Shaping a nanobody against a YlbF family regulator

The target is a YlbF family regulator from a Bacillota bacterium, possibly a single domain of the full protein, and the binder is a 115-residue nanobody. Nothing here has been made or tested in a lab: the structures and binding effects are all predictions.

Target sequence: MIKEKAAELAAAIKESEEYKGLQSARARVKLDPNASDLLDRLQLLQEKIIGLQQQGQAITQEVVEELRTLEGQMQLNLTLRHMVESQQKFEDLMDGVNQILAETLN

Starting nanobody: QLQLVESGGGLVQAGGSMRLSCAASRNIPFFRMGWHRQAPGKQRELVAKIWLGFPDYADSVKGRFTISRDNTKNTVYLQMNSLKVEDTAVYYCAAKETGASPPYWGQGTQVTVSS

Predicted structure:
């Protein structure tokens, strides 16, 4: 019963405009070489920052400048701007779902 | 194990400005950072959030509030301009890692806007 209702909820989420919009935006990023390259570079930078943290080291000024550069390039890329906006809308949907569960089970 | 400490709250006149700070205990550049507020007798509400340099704002504060992040200090700011009495609340900093992790919360800082 509970797992069946959870599957029904997941299906409803997948039919939402927020979910479909995010999946479409992600597909567009994969078809845009400049957007894909920026995301790959962002992932590499994230791995570097995780490594620094595991070594107990603060982010260097070099890493901060690289991050600022990437964030600026992402904000100028219309495909990535749309993807980030779509991600935020989907997170708003999921926050709403989670809030209903938390309030109801209170 | 992320600690968030808010500061900068206090008393301010309507129409005035104030900047809140949220210092994080570790590197936060990929966290979804946000500010929420809770007025007496009301539910906590989102005020502003920022991810990867992309801010987003509640309609009630658009054009008046600005969220920003300084990754060298692991600090998130909320610049509040043109303050109104209805902005009076306890302001909480929140940080959310990717995935399903629950958010981290600060203890809050009081903002009081007098007429």
């Amino acid at each position: 019963m509970i797992k069946e209702k959870a599957a029904e909820l997941a299906a409803a989420i997948k039919e939402s405009e927020e979910y479909k919009g995010l999946q479409s935006a992600r597909a567009r990023v994969k078809l845009d070489p400049n957007a894909s390259d920026l995301l790959d570079r962002l992932q590499l930078l994230q791995e570097k920052i995780i490594g620094l943290q595991q070594q107990g080291q603060a982010i260097t000024q070099e890493v901060v400048e690289e991050l600022r550069t990437l964030e600026g390039q992402m904000q100028l890329n219309l495909t990535l701007r749309h993807m980030v906006e779509s991600q935020q809308k989907f997170e708003d949907l999921m926050d709403g779902v989670n809030q209903i569960l938390a309030e109801t089970l209170n | 194990q992320l600690q968030l400490v808010e500061s900068g709250g206090g008393l301010v006149q309507a129409g005035g400005s104030m900047r809140l700070s949220c210092a994080a205990s570790r590197n936060i550049p990929f966290f979804r950072m946000g500010w929420h507020r809770q007025a007496p007798g009301k539910q906590r509400e989102l005020v502003a959030k920022i991810w990867l340099g992309f801010p987003d704002y509640a309609d009630s504060v658009k054009g008046r509030f600005t969220i920003s992040r300084d990754n060298t200090k692991n600090t998130v700011y909320l610049q509040m301009n043109s303050l109104k009495v209805e902005d009076t609340a306890v302001y909480y900093c929140a940080a959310k890692e990717t995935g399903a992790s629950p958010p981290y919360w600060g203890q809050g800082t009081q903002v009081t806007v007098s007429s």

Residues are numbered sequentially along each chain, without an antibody numbering scheme. The starting design sits on a mostly helical surface and uses all three binding loops. In CDR1, R26 and N27 meet target Q53 and I59, respectively, while P29 and F30 cover a largely hydrophobic patch that includes target L42, I49 and L67. In CDR2, W51 lies against target V84 and Q87, and F54 against target M74, Q75, R81 and V84. The binder's R32, K49 and K96, the last in CDR3, form salt bridges with target E91, D92 and D95, respectively.

Each candidate is built from the best design so far, called the parent, and compared with it.

1. Were the binder to take on G99S, the predicted result would be no real change in binding. The CDR3 glycine has no steady partner, whereas serine hydrogen-bonds to target Q87 and rests against E91. Binder N27 also gains a hydrogen bond to the backbone of target Q57, but binder W51 loses its contact with Q87. The gains and the loss may offset each other, and the parent stays.

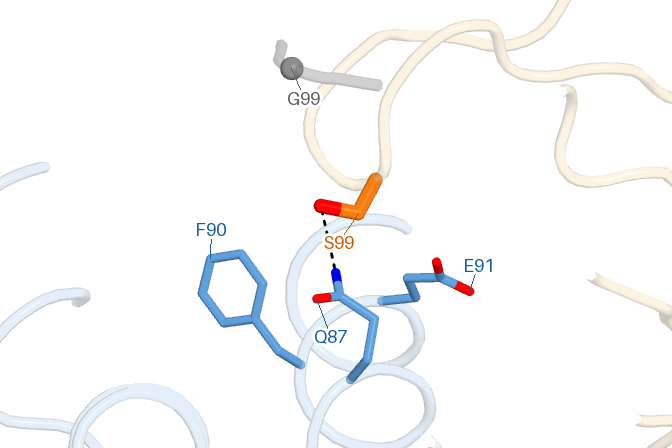
G99S near target Q87, F90 and E91, with the old binder laid onto the new pose, the old side chain in gray, the new in orange and target residues in blue. Throughout, dashed lines are the polar contacts of just the one model drawn; the discussion ignores those that don't recur across predictions.

2. Versus the parent, the W51Y variant is predicted to be an equally good binder. Tryptophan lies against target V84 and Q87, while the smaller tyrosine only grazes V84. The full reach of the tryptophan ring appears dispensable, but with nothing gained, W51 remains.

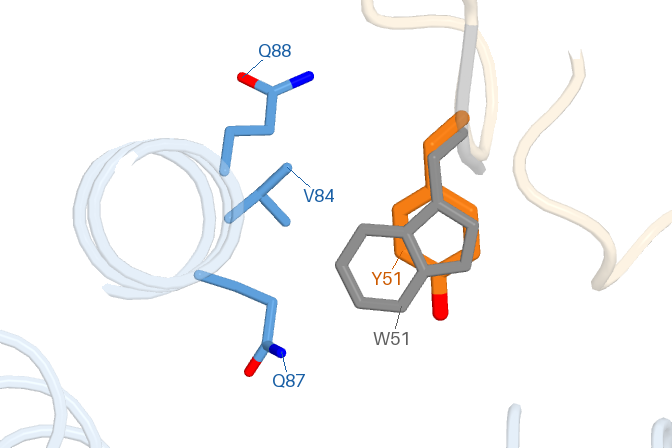
W51Y beside target V84, Q87 and Q88.

3. The computed effect of F30L on binding is neutral. Leucine keeps the contacts with target Q46 and I49 and gives up those with L42 and L67. A smaller hydrophobic side chain seems to cover enough of this patch. The parent is unchanged.

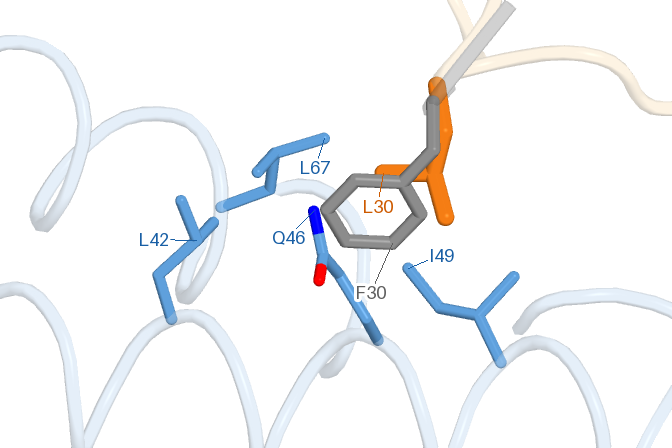
F30L among target L42, Q46, I49 and L67.

4. Were the binder to take on F30R+G53R+F54R, the expected result would be a large loss of binding. This candidate has no reliable modelled pose, so its contacts cannot be described. Long, charged arginines plausibly suit neither the hydrophobic patches under the two phenylalanines nor the glycine's place beside target Q75. No single substitution can be blamed, and all are dropped.

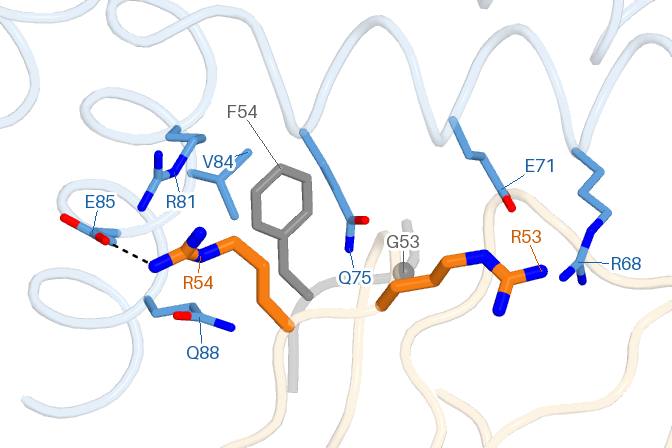
F54R and G53R near target E71, Q75, R81 and V84.

5. Versus the parent, the K49R variant is predicted to be the stronger binder. Arginine preserves lysine's salt bridge with target D92 and also leans against Q88. Its broad, flat guanidinium group probably lets it cover more surface while still pairing with the acid. K49R is carried forward in the new parent.

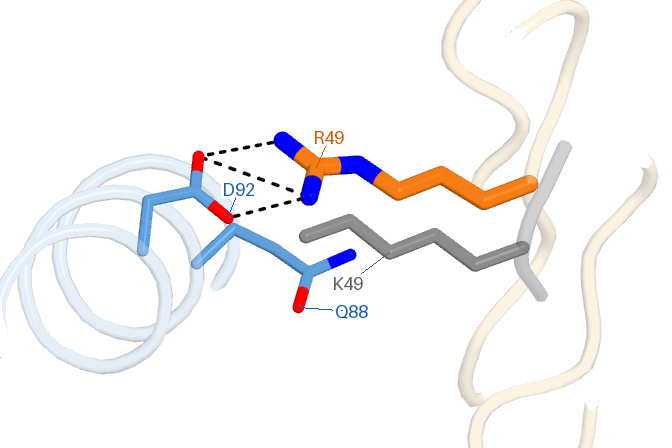
K49R beside target Q88 and D92.

6. The modelled effect of F30W on binding is neutral. Tryptophan still meets target Q46 and I49, but trades L42 and L67 for I50. Elsewhere, binder P29 picks up target L67, and binder R32 switches its salt bridge from target E91 to D95. Taken with the leucine result, this suggests that position 30 accepts hydrophobic side chains of quite different sizes. F30 stays.

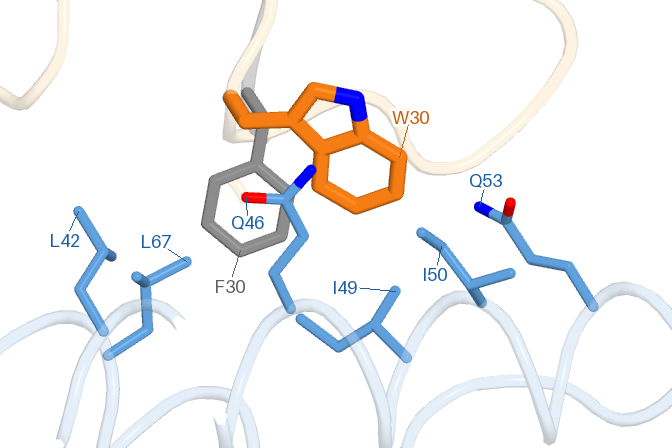
F30W among target L42, Q46, I49, I50 and L67.

7. With F54S, the binder would be expected to lose binding strength. Phenylalanine nestles among target M74, Q75, R81 and V84, whereas serine only brushes Q75, V84 and Q88. A small polar group probably leaves this patch uncovered. The binder's framework residue T72 also leaves target V64, and new CDR1 contacts do not make up the difference.

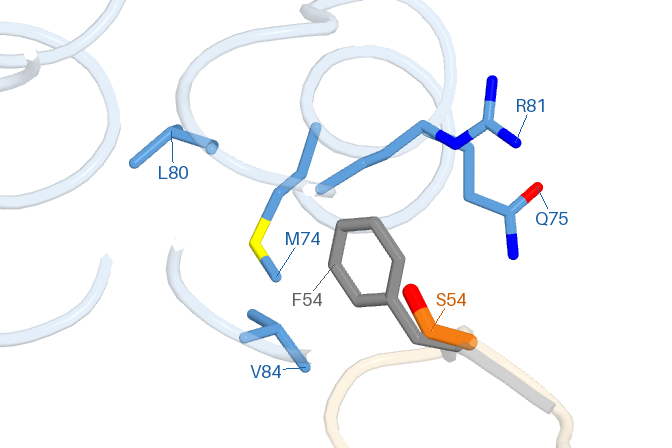
F54S facing target M74, Q75, R81 and V84.

8. Against the parent, the W51T variant is predicted to be the weaker binder. Threonine keeps target V84 but no longer reaches Q87. Target E91 also loses its packing with binder R32 and its salt bridge with binder K96, although R32 gains a bridge to target D95. Threonine may be too small and polar to stand in for tryptophan.

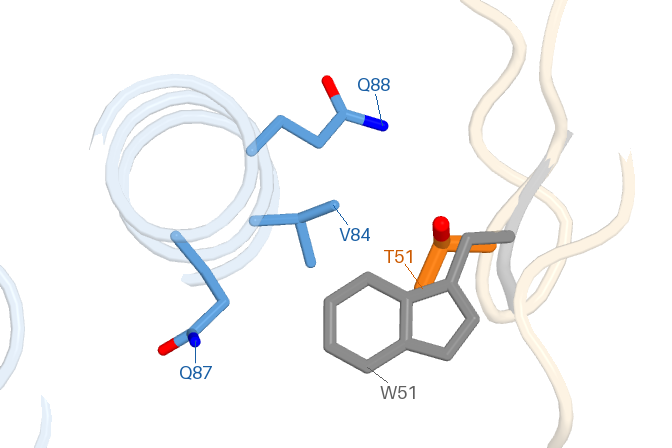
W51T beside target V84, Q87 and Q88.

9. The computed effect of W51I on binding is neutral. Isoleucine settles against target Q88 instead of V84 and Q87. The same E91 contacts disappear as with threonine, so their loss alone cannot explain that result. Isoleucine's greater hydrophobicity may make the difference, as may binder R32, which now gains bridges to both target D92 and D95. The parent keeps W51.

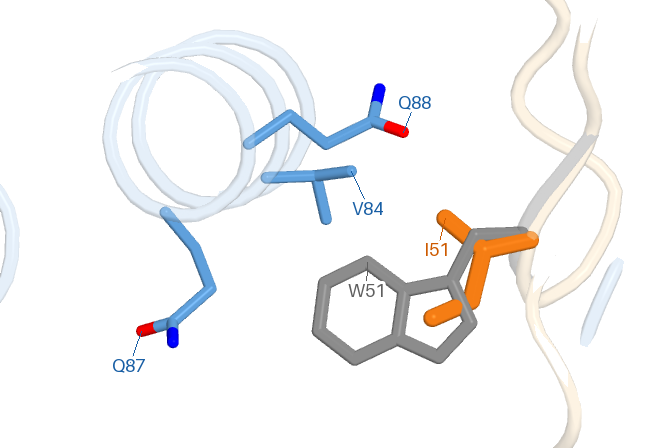
W51I beside target V84, Q87 and Q88.

10. Were the binder to take on G53D, the predicted result would be a loss of binding. Glycine's backbone hydrogen bond to target Q75 disappears, and the aspartate presses against target E71. Repulsion between the two acids is a likely cause, along with the missing bond.

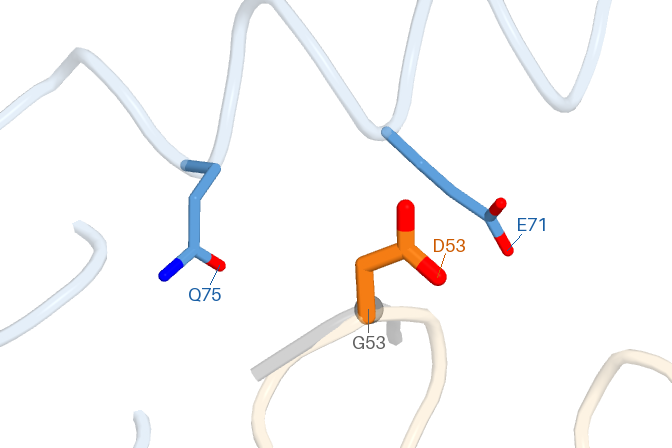
G53D next to target E71 and Q75.

11. Versus the parent, the R49H variant is modelled as the weaker binder. Arginine lies along target Q88 and pairs with D92, but the shorter, mostly uncharged histidine hardly reaches either. Binder R32 gains a bridge to D92, yet the binder's acidic D56 also ends up near that acid. Position 49 seems to need both length and positive charge.

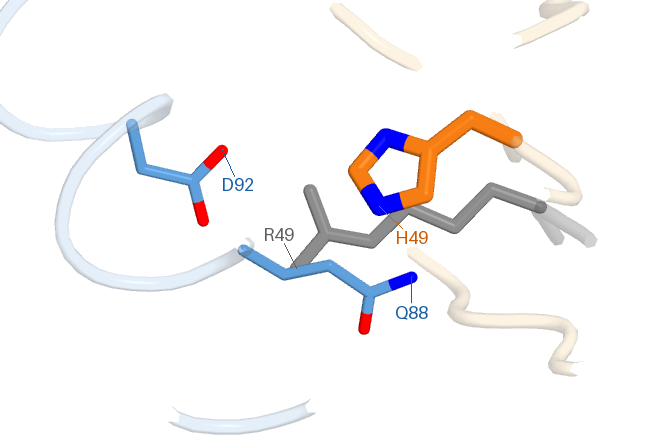
R49H beside target Q88 and D92.

12. The predicted effect of F54E on binding is detrimental. Glutamate forms a salt bridge with target R81, but it sits close to the target's acidic E85 and gives up the ring's packing against M74, Q75, R81 and V84. An ion pair beside a like charge appears to be a poor exchange for that nonpolar coverage.

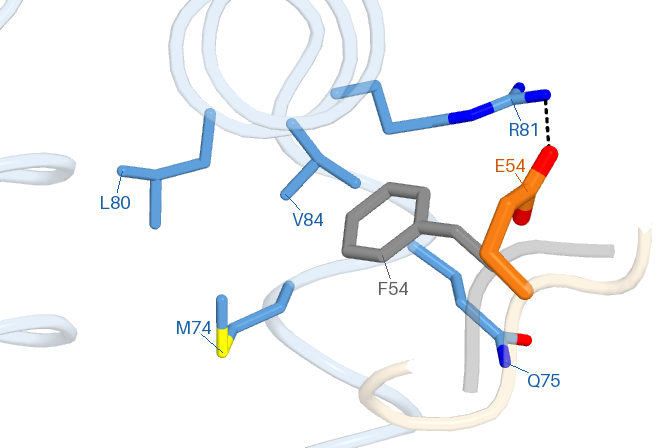
F54E facing target M74, Q75, R81 and V84.

13. With K96E, the binder would be expected to suffer a large loss of binding. In the current parent, this CDR3 lysine bridges target E91 and D95. Glutamate removes those bridges and puts a negative charge near E91. Turning attraction into repulsion probably explains why one substitution costs so much.

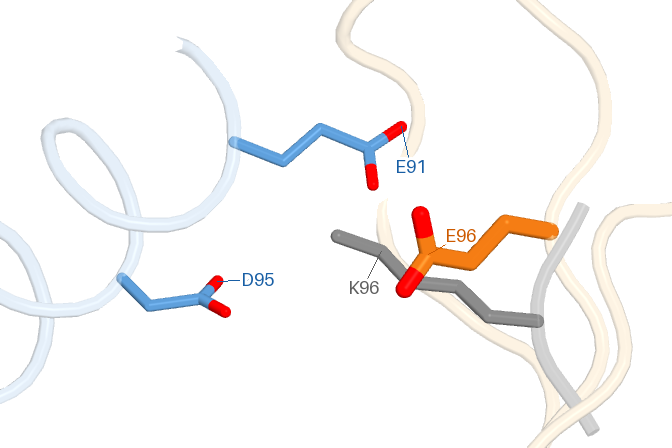
K96E opposite target E91 and D95.

14. Compared with the parent, the P29D variant is predicted to bind more weakly. Proline rests on target I49, while aspartate shifts to L67, placing a charge against a hydrophobic side chain. Losing proline's rigidity may also loosen CDR1. Farther away, binder K96 loses its bridge to target E91, which could add to the cost.

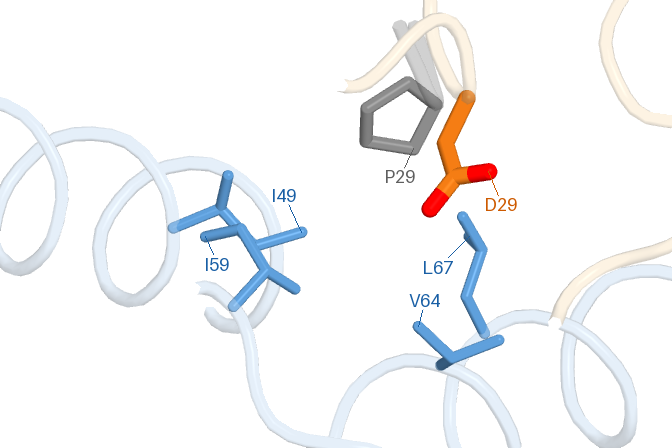
P29D among target I49, I59, V64 and L67.

15. The computed effect of N27E on binding is favorable. Asparagine simply rests against target I59. Glutamate keeps that contact, adds target A58 and hydrogen-bonds to the backbone of I59, while its own backbone bonds to target Q53. It forms no salt bridge, so the benefit probably comes from a closer fit to this target loop. N27E joins K49R in the parent.

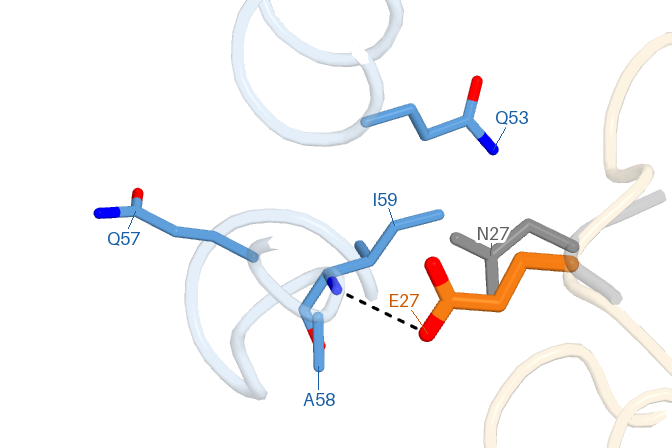
N27E alongside target Q53, Q57, A58 and I59.

16. Were this new parent to take on G99S, the predicted result would be essentially unchanged binding. Glycine only skims target E91 and D95, while serine sits against Q87 and E91. Among other shifts, binder R49 gains a bridge to E91 and binder A100 meets target M94, but binder P29 leaves target I49 and binder R32 loses its bridge to D95. The contacts seem to be redistributed without net benefit, and the substitution is not kept.

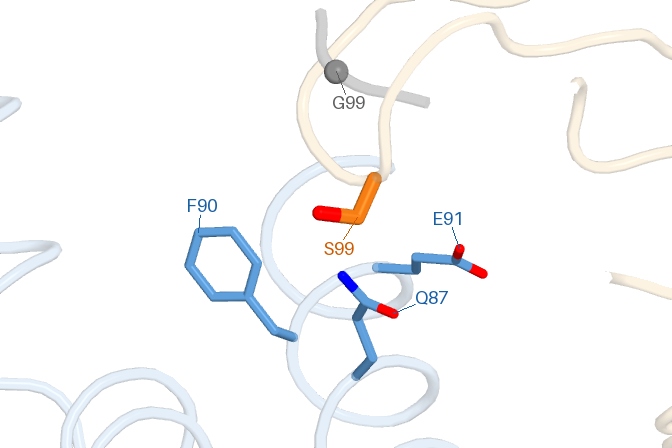
G99S near target Q87, F90 and E91.

17. Versus the parent, the E27N+G53S+G99S variant is predicted to be the stronger binder. The restored N27 gives up glutamate's A58 contact and I59 hydrogen bond, but its side chain now bonds to target Q53 and the backbone of Q57. Binder S53 keeps the backbone bond to target Q75, adds a side-chain bond to it, and touches target E71 without the charge that aspartate brings. Binder S99 rests on target E91. Nearby, binder W51 trades target Q87 for M74, and binder F54 leaves target R81. G53S is a plausible contributor, since G99S alone is neutral, but no candidate isolates it. The whole set is carried forward.

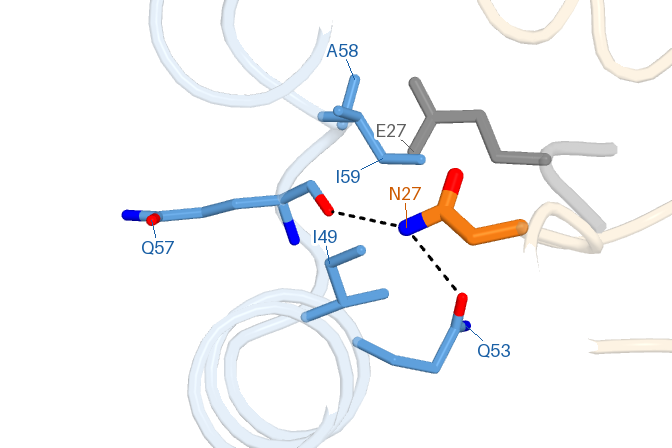
E27N alongside target I49, Q53, Q57, A58 and I59.

18. The modelled effect of D56Y on binding is detrimental. Tyrosine keeps aspartate's contact with target Q88 and extends to D92, both partners of binder R49. That arginine loses its packing on Q88 and its bridge to target E91, gaining one to D95, and binder A100 leaves target M94. The bulky ring may be displacing a useful neighbor, and new hydrogen bonds to target Q99 and E103 do not compensate.

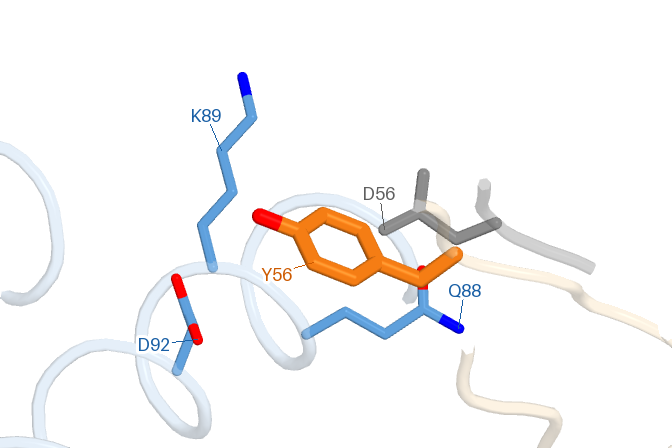
D56Y beside target Q88, K89 and D92.

19. Were the binder to take on F54Y+D56G+S99N, the expected result would be a loss of binding. Tyrosine keeps target Q75 and V84 but exchanges M74 for R81, glycine gives up target Q88, and asparagine adds a hydrogen bond to target E91. Binder W51 also leaves M74, and binder R49 loses its bridge to E91. Reduced coverage of the methionine may matter, but the three substitutions cannot be judged separately. The parent stays.

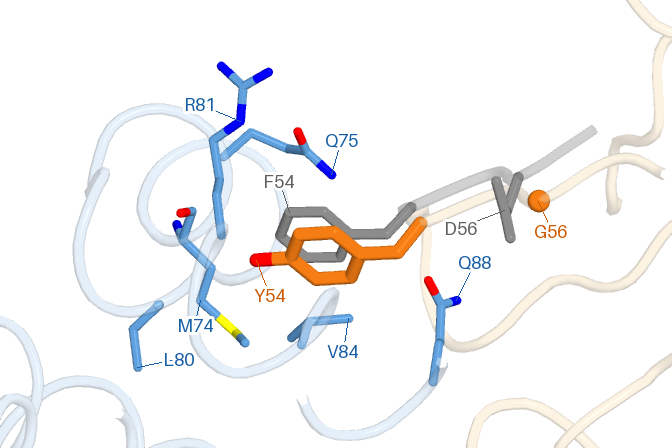
F54Y and D56G near target M74, Q75, R81, V84 and Q88.

The best design overall is candidate 17. With position 27 back to asparagine, it differs from the start by K49R+G53S+G99S. It is predicted to bind far better than the starting nanobody, and its interface is modelled with confidence.

Final nanobody: QLQLVESGGGLVQAGGSMRLSCAASRNIPFFRMGWHRQAPGKQRELVARIWLSFPDYADSVKGRFTISRDNTKNTVYLQMNSLKVEDTAVYYCAAKETSASPPYWGQGTQVTVSS

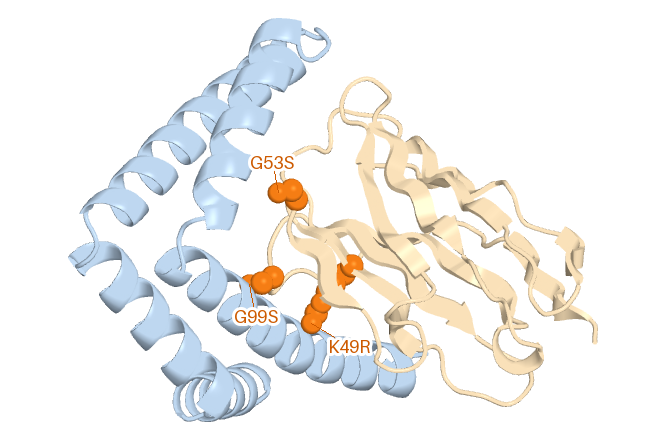
The whole final complex, with the target in pale blue, the binder in pale orange and the side chains that differ from the start as orange spheres.

So what does this target want from a binder? The predictions favor positive charge facing its acidic E91, D92 and D95, supplied by binder R32, R49 and K96. Arginine does best of the residues tried at position 49, and reversing the charge at 96 is the most damaging single substitution.

They also favor hydrophobic cover for two patches. Around target M74 and V84, that means phenylalanine at binder position 54 and a sizeable aromatic or aliphatic side chain at 51. Around target I49, it means proline at binder position 29 and leucine, phenylalanine or tryptophan at 30. Hydrogen bonds complete the interface, with asparagine or glutamate at 27 engaging target Q53 and the nearby loop, and a small, uncharged residue at 53 engaging target Q75. Serine at 99 is accepted but brings no predicted gain alone.

The predictions argue against acids at binder positions 29, 53, 54 and 96, small polar residues at 51 and 54, histidine at 49, tyrosine at 56, and arginines placed together at 30, 53 and 54. An added contact is worth little here if it costs hydrophobic cover or unsettles a well-placed salt bridge.